Researcher: What surface does the binder cover? The target is a response regulator from a Leptospiraceae bacterium, and the binder is a nanobody, numbered sequentially rather than by an antibody scheme.

Target: MNAIICEDHKADAARLHRILESGGFHVVATFENGRQMMDWLLKHPNEAEIVFLDIIMPVLDGYAAFWEIREYKLNVRVVFVSVENSQSVIASVLKLGAQSYITKPFERESVLEHVNKAIKLPLPVWK

Starting binder: QVQLVESGGGLVQAGGSLRLSCAASGITSDSVSAAWYRQDPGKQRALVARILNSGNTIYDDSVKGRFTISRDNAKNTVHLQMNSLKPEDTAVYYCNAIYAEEAQSYWGQGTQVTVSS

Predicted starting complex, target first:
């Protein structure tokens, strides 16, 4: 399964990359902000099946990027990975169709558990 | 009809301050995300500040320490306090709000901020 990572903290991106590859996922691209990711997704609409998206990022934050994914009705699962741990924020993105939410700090077993559950869900139908 | 209306823009000298306001009407639920964006001529809108319903905030690095986003839930308004303004802060500023219950995002019409040297 092809995955992309959108995370401005390089150490977290590298660790998430290694965890996902160890779980049988192929990371096809990594981005440092939501603008880079959205530009790539629009040029490559079927090359990624799942996005790992931080909320707190420069230029285009993860909440804004998620909303653009919804507006363009992109055929991609969104899993958030963020230090933001407020139940109200987590509930809001899940209500808006995010497939899962992983709080930082994260561990291999937790990441793979969330991801394996997310890929069993149907592809989002963006409203 | 839901509307977001910005106010508080204008002309100010470098080093000065402005307070932008965004009032929402036609909707009674609270936004899950409220934000200020800026647009320079020929460029895409760029995030300046965001406030989530948790109270957590996100700032562009160029404004961190100078700008403060806040919300007043009782008045259904969002504010951007802009201090220590620089000529490079000159742009059209837009208010954005996202409502999870309605699964909708709204934008204001924009307010011009001009900072002269």
């Amino acid at each position: 399964m092809n995955a992309i990572i959108c995370e401005d903290h390089k150490a977290d991106a590298a660790r998430l990359h290694r965890i996902l590859e160890s779980g049988g996922f192929h990371v096809v691209a990594t981005f440092e902000n939501g603008r880079q990711m959205m530009d790539w997704l629009l040029k490559h609409p079927n090359e990624a099946e799942i996005v790992f998206l931080d909320i707190i990022m420069p230029v285009l934050d993860g909440y804004a990027a998620f909303w653009e994914i919804r507006e363009y009705k992109l055929n991609v699962r969104v899993v958030f990975v963020s230090v933001e741990n407020s139940q109200s924020v987590i509930a809001s993105v899940l209500k808006l169709g995010a497939q899962s939410y992983i709080t930082k700090p994260f561990e291999r077993e937790s990441v793979l558990e969330h991801v394996n559950k997310a890929i069993k869900l149907p592809l989002p139908v963006w409203k | 009809q839901v509307q977001l209306v910005e106010s508080g823009g204008g002309l100010v000298q470098a080093g000065g301050s402005l307070r932008l306001s965004c009032a929402a009407s036609g909707i009674t639920s609270d936004s899950v995300s409220a934000a200020w964006y800026r647009q320079d001529p020929g460029k895409q809108r760029a995030l300046v500040a965001r406030i989530l319903n948790s109270g957590n905030t996100i700032y562009d690095d160029s404004v961190k320490g100078r700008f403060t986003i806040s919300r007043d839930n009782a008045k259904n308004t969002v504010h951007l306090q802009m201090n220590s303004l620089k000529p490079e802060d000159t742009a059209v500023y837009y208010c954005n709000a996202i409502y999870a219950e309605e699964a909708q995002s709204y934008w204001g019409q924009g307010t011009q901020v001009t900072v002269s040297s």

Modeller: It covers target loops bearing Ile56, Asp61 and Glu84, and helices bearing Tyr63, Trp67, Lys95 and Leu96. CDR2 reaches the loops and Tyr63, while CDR3 lies against the helices. All structures and binding effects here are computed, not measured.

Researcher: What is the expected affinity change for Ala103Val, in CDR3?

Modeller: None to speak of. Alanine only grazes the target's Trp67, Arg70 and Leu96. Valine rests against Leu96 without evident benefit, so the starting binder remains the working design.

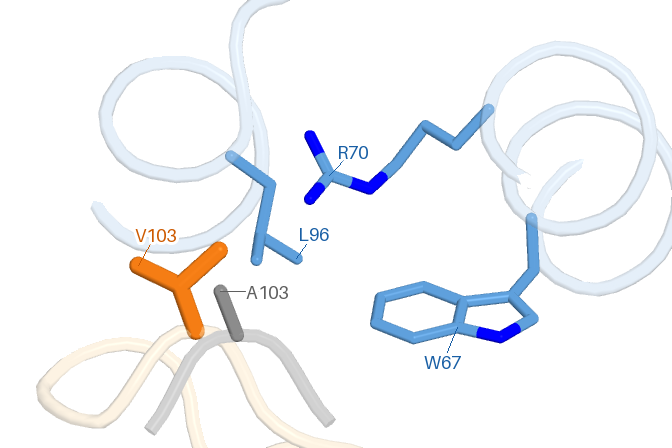
Ala103Val, with the old side chain gray, the new one orange, and target Trp67, Arg70 and Leu96 blue. Dashes in these pictures mark polar contacts in a single prediction; the text counts only contacts that most of the models share.

Researcher: Rate Ala103Arg as positive, negative or null for affinity.

Modeller: Negative, the predictions say. Arginine cannot be placed reliably, so repulsion from the target's nearby Arg70 is only a guess.

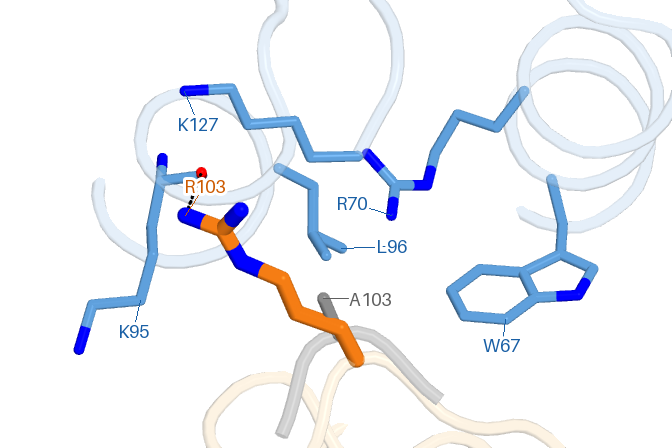
Ala103Arg with target Trp67, Arg70, Lys95, Leu96 and Lys127.

Researcher: Would Arg50Ile, in CDR2, be an affinity-maturing change?

Modeller: No, it erodes predicted affinity. Arginine lies against the target's Tyr63 and forms a salt bridge with Asp61. Isoleucine's placement is uncertain, but it cannot supply that charge pairing.

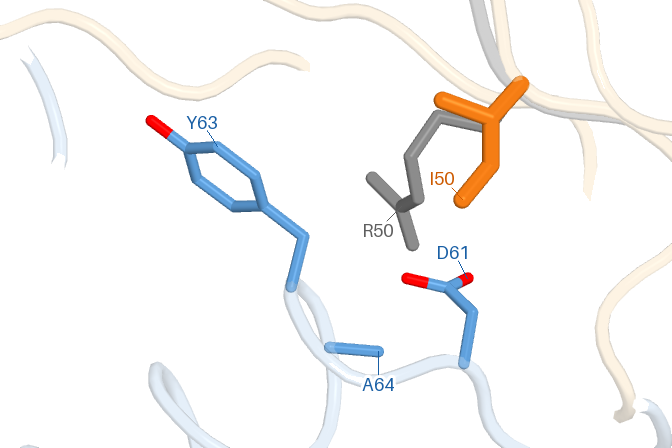
Arg50Ile laid onto the earlier design's pose, with target Asp61, Tyr63 and Ala64.

Researcher: After Ala103Ile, does the nanobody bind more or less avidly?

Modeller: Apparently neither; modelled binding looks unchanged. Like valine, isoleucine reaches the target's Leu96, suggesting that extra hydrophobic bulk here earns little. Alanine stays.

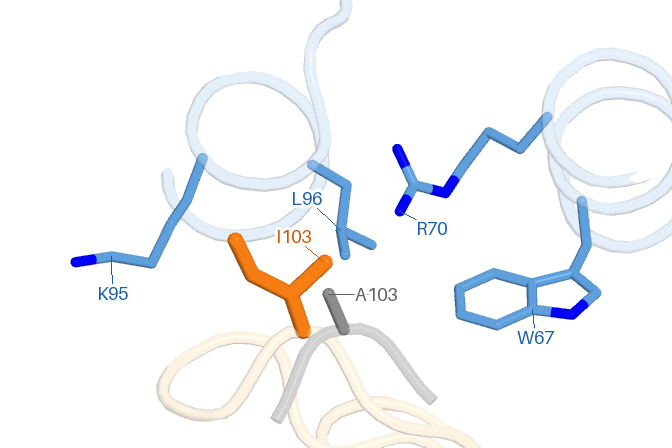
Ala103Ile with target Trp67, Arg70, Lys95 and Leu96.

Researcher: What affinity change is expected from Asn56Arg, in CDR2?

Modeller: A predicted increase, and it enters the working design. Asparagine hydrogen-bonds to the target's Glu84. Arginine forms a salt bridge there and lies against both Glu84 and target Ile56, so charge, packing or both could contribute.

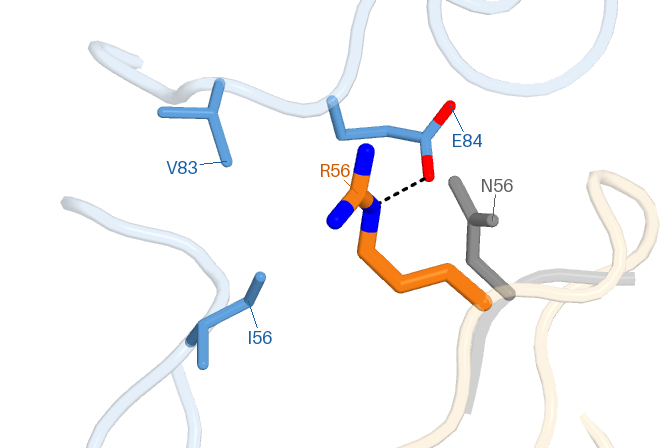
Asn56Arg with target Ile56, Val83 and Glu84.

Researcher: Is Arg56Leu positive, negative or null?

Modeller: Most likely null for predicted affinity, so arginine stays. Leucine still touches target Ile56 but gives up Glu84, and the binder's Leu47, Arg50 and Ile58 lose some packing. I infer that reaching Ile56 may matter more than the salt bridge.

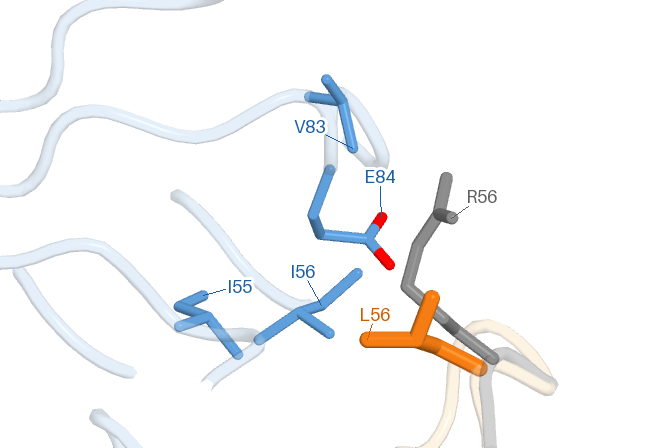
Arg56Leu with target Ile55, Ile56, Val83 and Glu84.

Researcher: Would Ile58Leu, also in CDR2, mature affinity?

Modeller: No, computed affinity falls. Both isomers touch the target's Ile56 and Asp61. Elsewhere, though, binder Leu47, Asn53 and Ile98 lose contacts with target Asp61, Ser88 and Tyr63, respectively. The different branching may unsettle the wider fit.

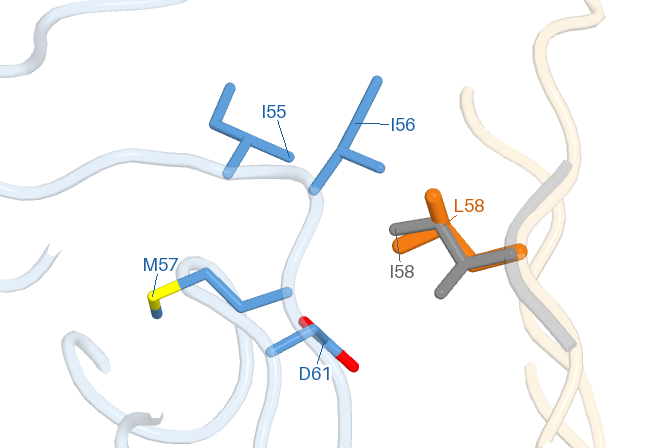
Ile58Leu with target Ile55, Ile56, Met57 and Asp61.

Researcher: With Gln104Glu in CDR3, is binding more or less avid?

Modeller: Neither, as modelled. Glutamine just brushes the target's Trp67, while glutamate forms a salt bridge with its terminal Lys127. A charge pair at a potentially mobile chain end may be worth little, and the change is not kept.

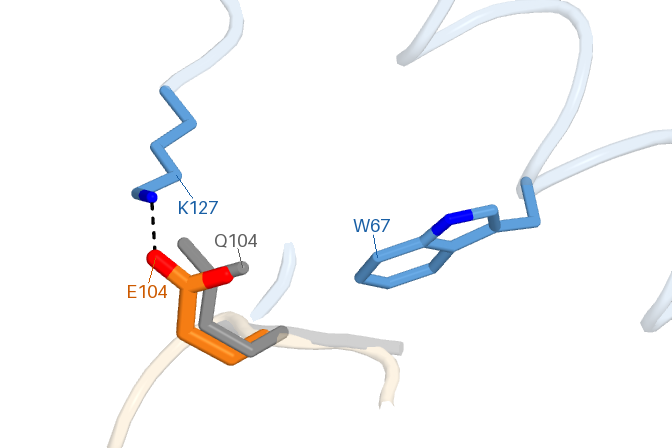
Gln104Glu with target Trp67 and Lys127.

Researcher: What should Ala100Tyr, in the same loop, do to affinity?

Modeller: A large decrease is predicted. Alanine nestles against the target's Ser92 and Leu96. Tyrosine keeps only Ser92 and is probably too bulky. A new hydrogen bond from binder Gln44 to target Arg35 does not compensate.

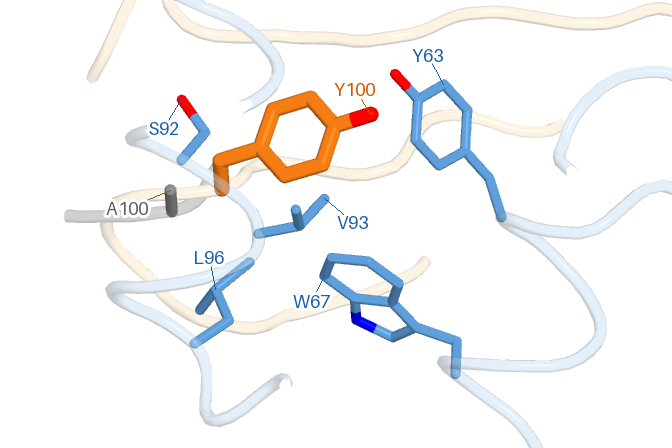
Ala100Tyr with target Tyr63, Trp67, Ser92, Val93 and Leu96.

Researcher: How would you rate Ile58Val?

Modeller: Negative for computed affinity. The shorter side chain keeps target Ile56 but loses Asp61. That may outweigh the new contacts of binder Leu52 and Arg56 with target Glu84 and Val83, respectively.

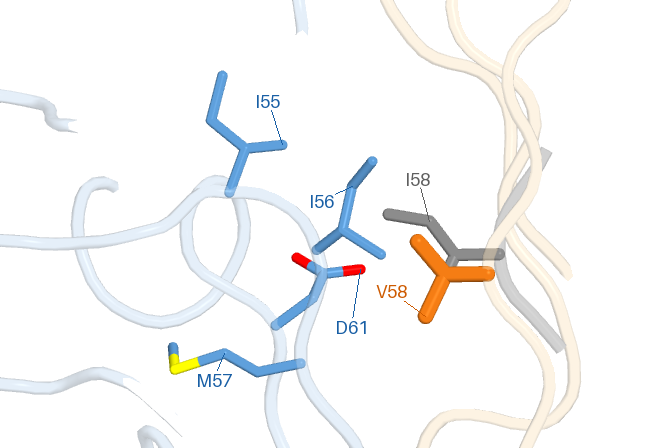
Ile58Val with target Ile55, Ile56, Met57 and Asp61.

Researcher: Would Ile58Ala count as affinity-maturing?

Modeller: No, it is expected to erode affinity. Alanine likewise holds target Ile56 and loses Asp61. Binder Gln44 and Leu47 gain hydrogen bonds and Leu52 gains packing, apparently too little to repay the trimming.

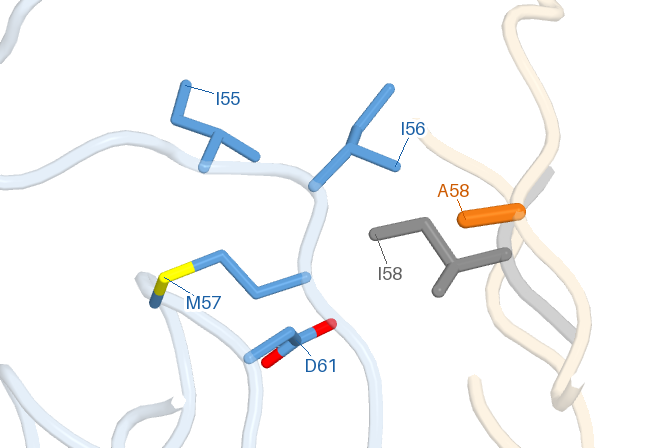
Ile58Ala with target Ile55, Ile56, Met57 and Asp61.

Researcher: After Ala100Ser, does the nanobody bind more or less avidly?

Modeller: Less avidly, by prediction. Serine retains alanine's contacts with target Ser92 and Leu96, so these do not explain the drop. Burying a hydroxyl beside leucine may be costly.

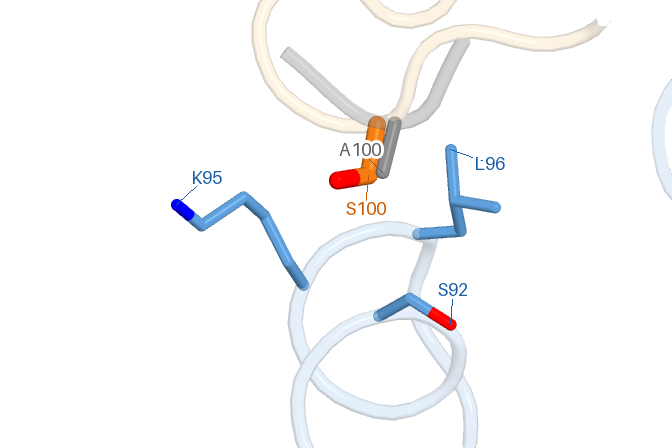
Ala100Ser with target Ser92, Lys95 and Leu96.

Researcher: What is the expected effect of Leu52Tyr, in CDR2?

Modeller: A large decrease in predicted affinity. Leucine fits against a hydrophobic patch formed by the target's Tyr63 and Val89. Tyrosine may crowd it, but there is no dependable pose to confirm that.

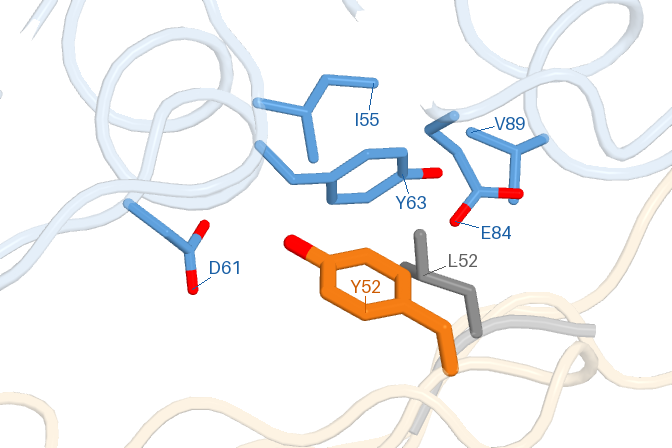
Leu52Tyr with target Tyr63, Glu84 and Val89.

Researcher: Rate Val32Ala, in CDR1, for affinity.

Modeller: Positive in the predictions, so it joins Arg56 in the working design. Valine touches target Ser92, whereas alanine has no lasting contact. Binder Leu52 now meets target Glu84, binder Ile58 meets target Ile55, and binder Asp60 hydrogen-bonds to the target's Val59 backbone. Removing bulk may let the rest settle closer.

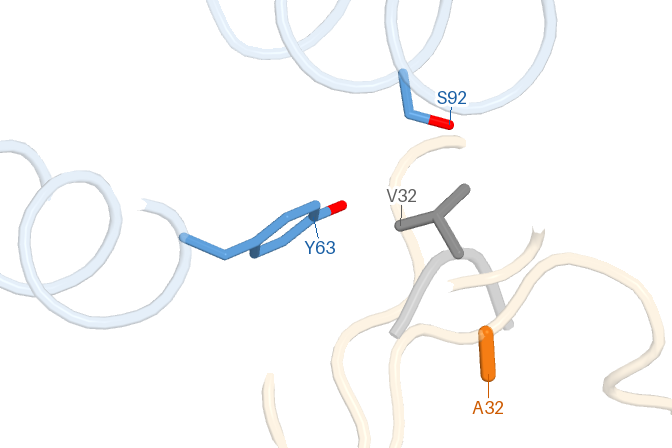
Val32Ala with target Tyr63 and Ser92.

Researcher: Would the reversion Arg56Asn now mature affinity?

Modeller: No, this step sharply erodes predicted affinity. Asparagine trades the salt bridge with target Glu84 for a hydrogen bond and gives up target Ile56. Binder Arg50, Leu52 and Ile58 also lose packing, suggesting that position 56 helps seat CDR2.

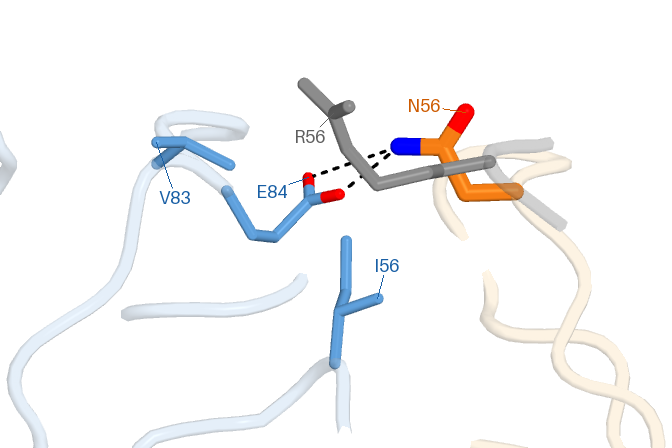
Arg56Asn with target Ile56, Val83 and Glu84.

Researcher: Does Glu101Gln, in CDR3, make binding more or less avid?

Modeller: Less avid, as computed. Glutamine still lies against the target's Lys95 but loses the salt bridge. The side chains are similar in size, which points to charge as the cause.

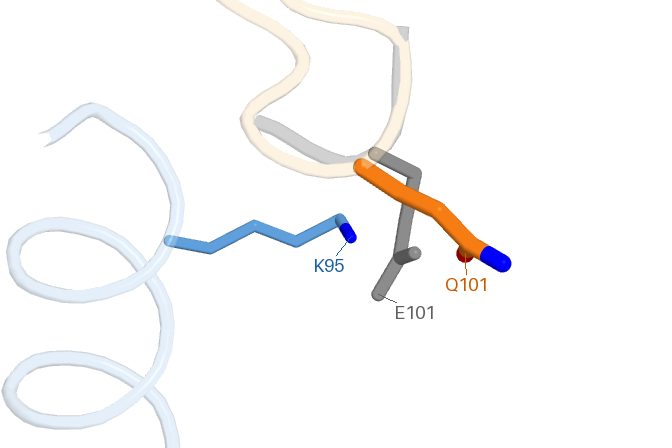
Glu101Gln with target Lys95.

Researcher: What affinity change is expected for Ile58Pro?

Modeller: None to speak of is predicted, so isoleucine stays. Proline keeps target Ile56 but loses Ile55 and Asp61, and binder Arg56 and Asp60 also shed contacts. New hydrogen bonds from binder Asn53 to target Ser88 and Val89 may compensate. Touching Asp61 from here therefore seems dispensable in this setting.

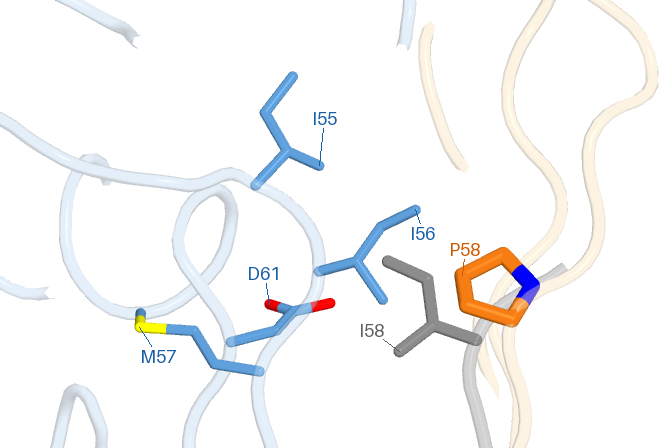
Ile58Pro with target Ile55, Ile56, Met57 and Asp61.

Researcher: Which design comes out best overall?

Modeller: Val32Ala/Asn56Arg, which is predicted to be a far better binder than the start, with a confidently modelled interface.

Final binder: QVQLVESGGGLVQAGGSLRLSCAASGITSDSASAAWYRQDPGKQRALVARILNSGRTIYDDSVKGRFTISRDNAKNTVHLQMNSLKPEDTAVYYCNAIYAEEAQSYWGQGTQVTVSS

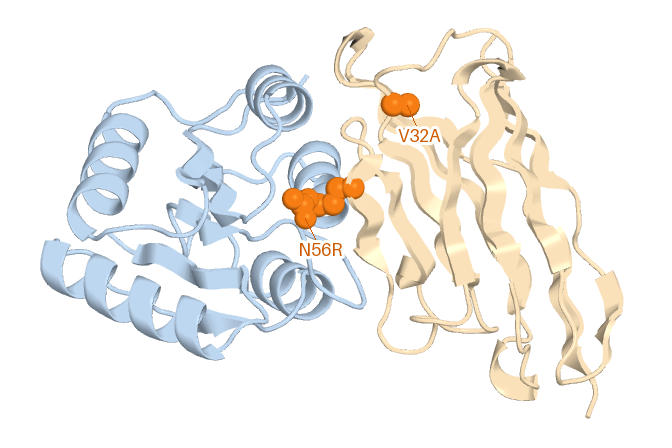
The final complex, with the target pale blue, the binder pale orange and the Val32Ala/Asn56Arg side chains as orange spheres.

Researcher: What does this target want from a binder?

Modeller: The predictions favor hydrophobic packing flanked by complementary charges. Binder Leu52 and Ile98 cover target Tyr63, with Ile98 also on Trp67. Binder Arg50, Arg56 and Glu101 pair with target Asp61, Glu84 and Lys95, respectively. Position 56 appears to want a side chain that can reach target Ile56, and leucine serves about as well as arginine.

They also favor alanine over valine at 32, a small nonpolar residue at 100, and isoleucine at 58, where proline is the only alternative tried that holds level. Larger hydrophobic residues at 103 and glutamate at 104 add little. They disfavor tyrosine at 52 or 100, serine at 100, arginine at 103, asparagine at 56, and removing the charge at 50 or 101.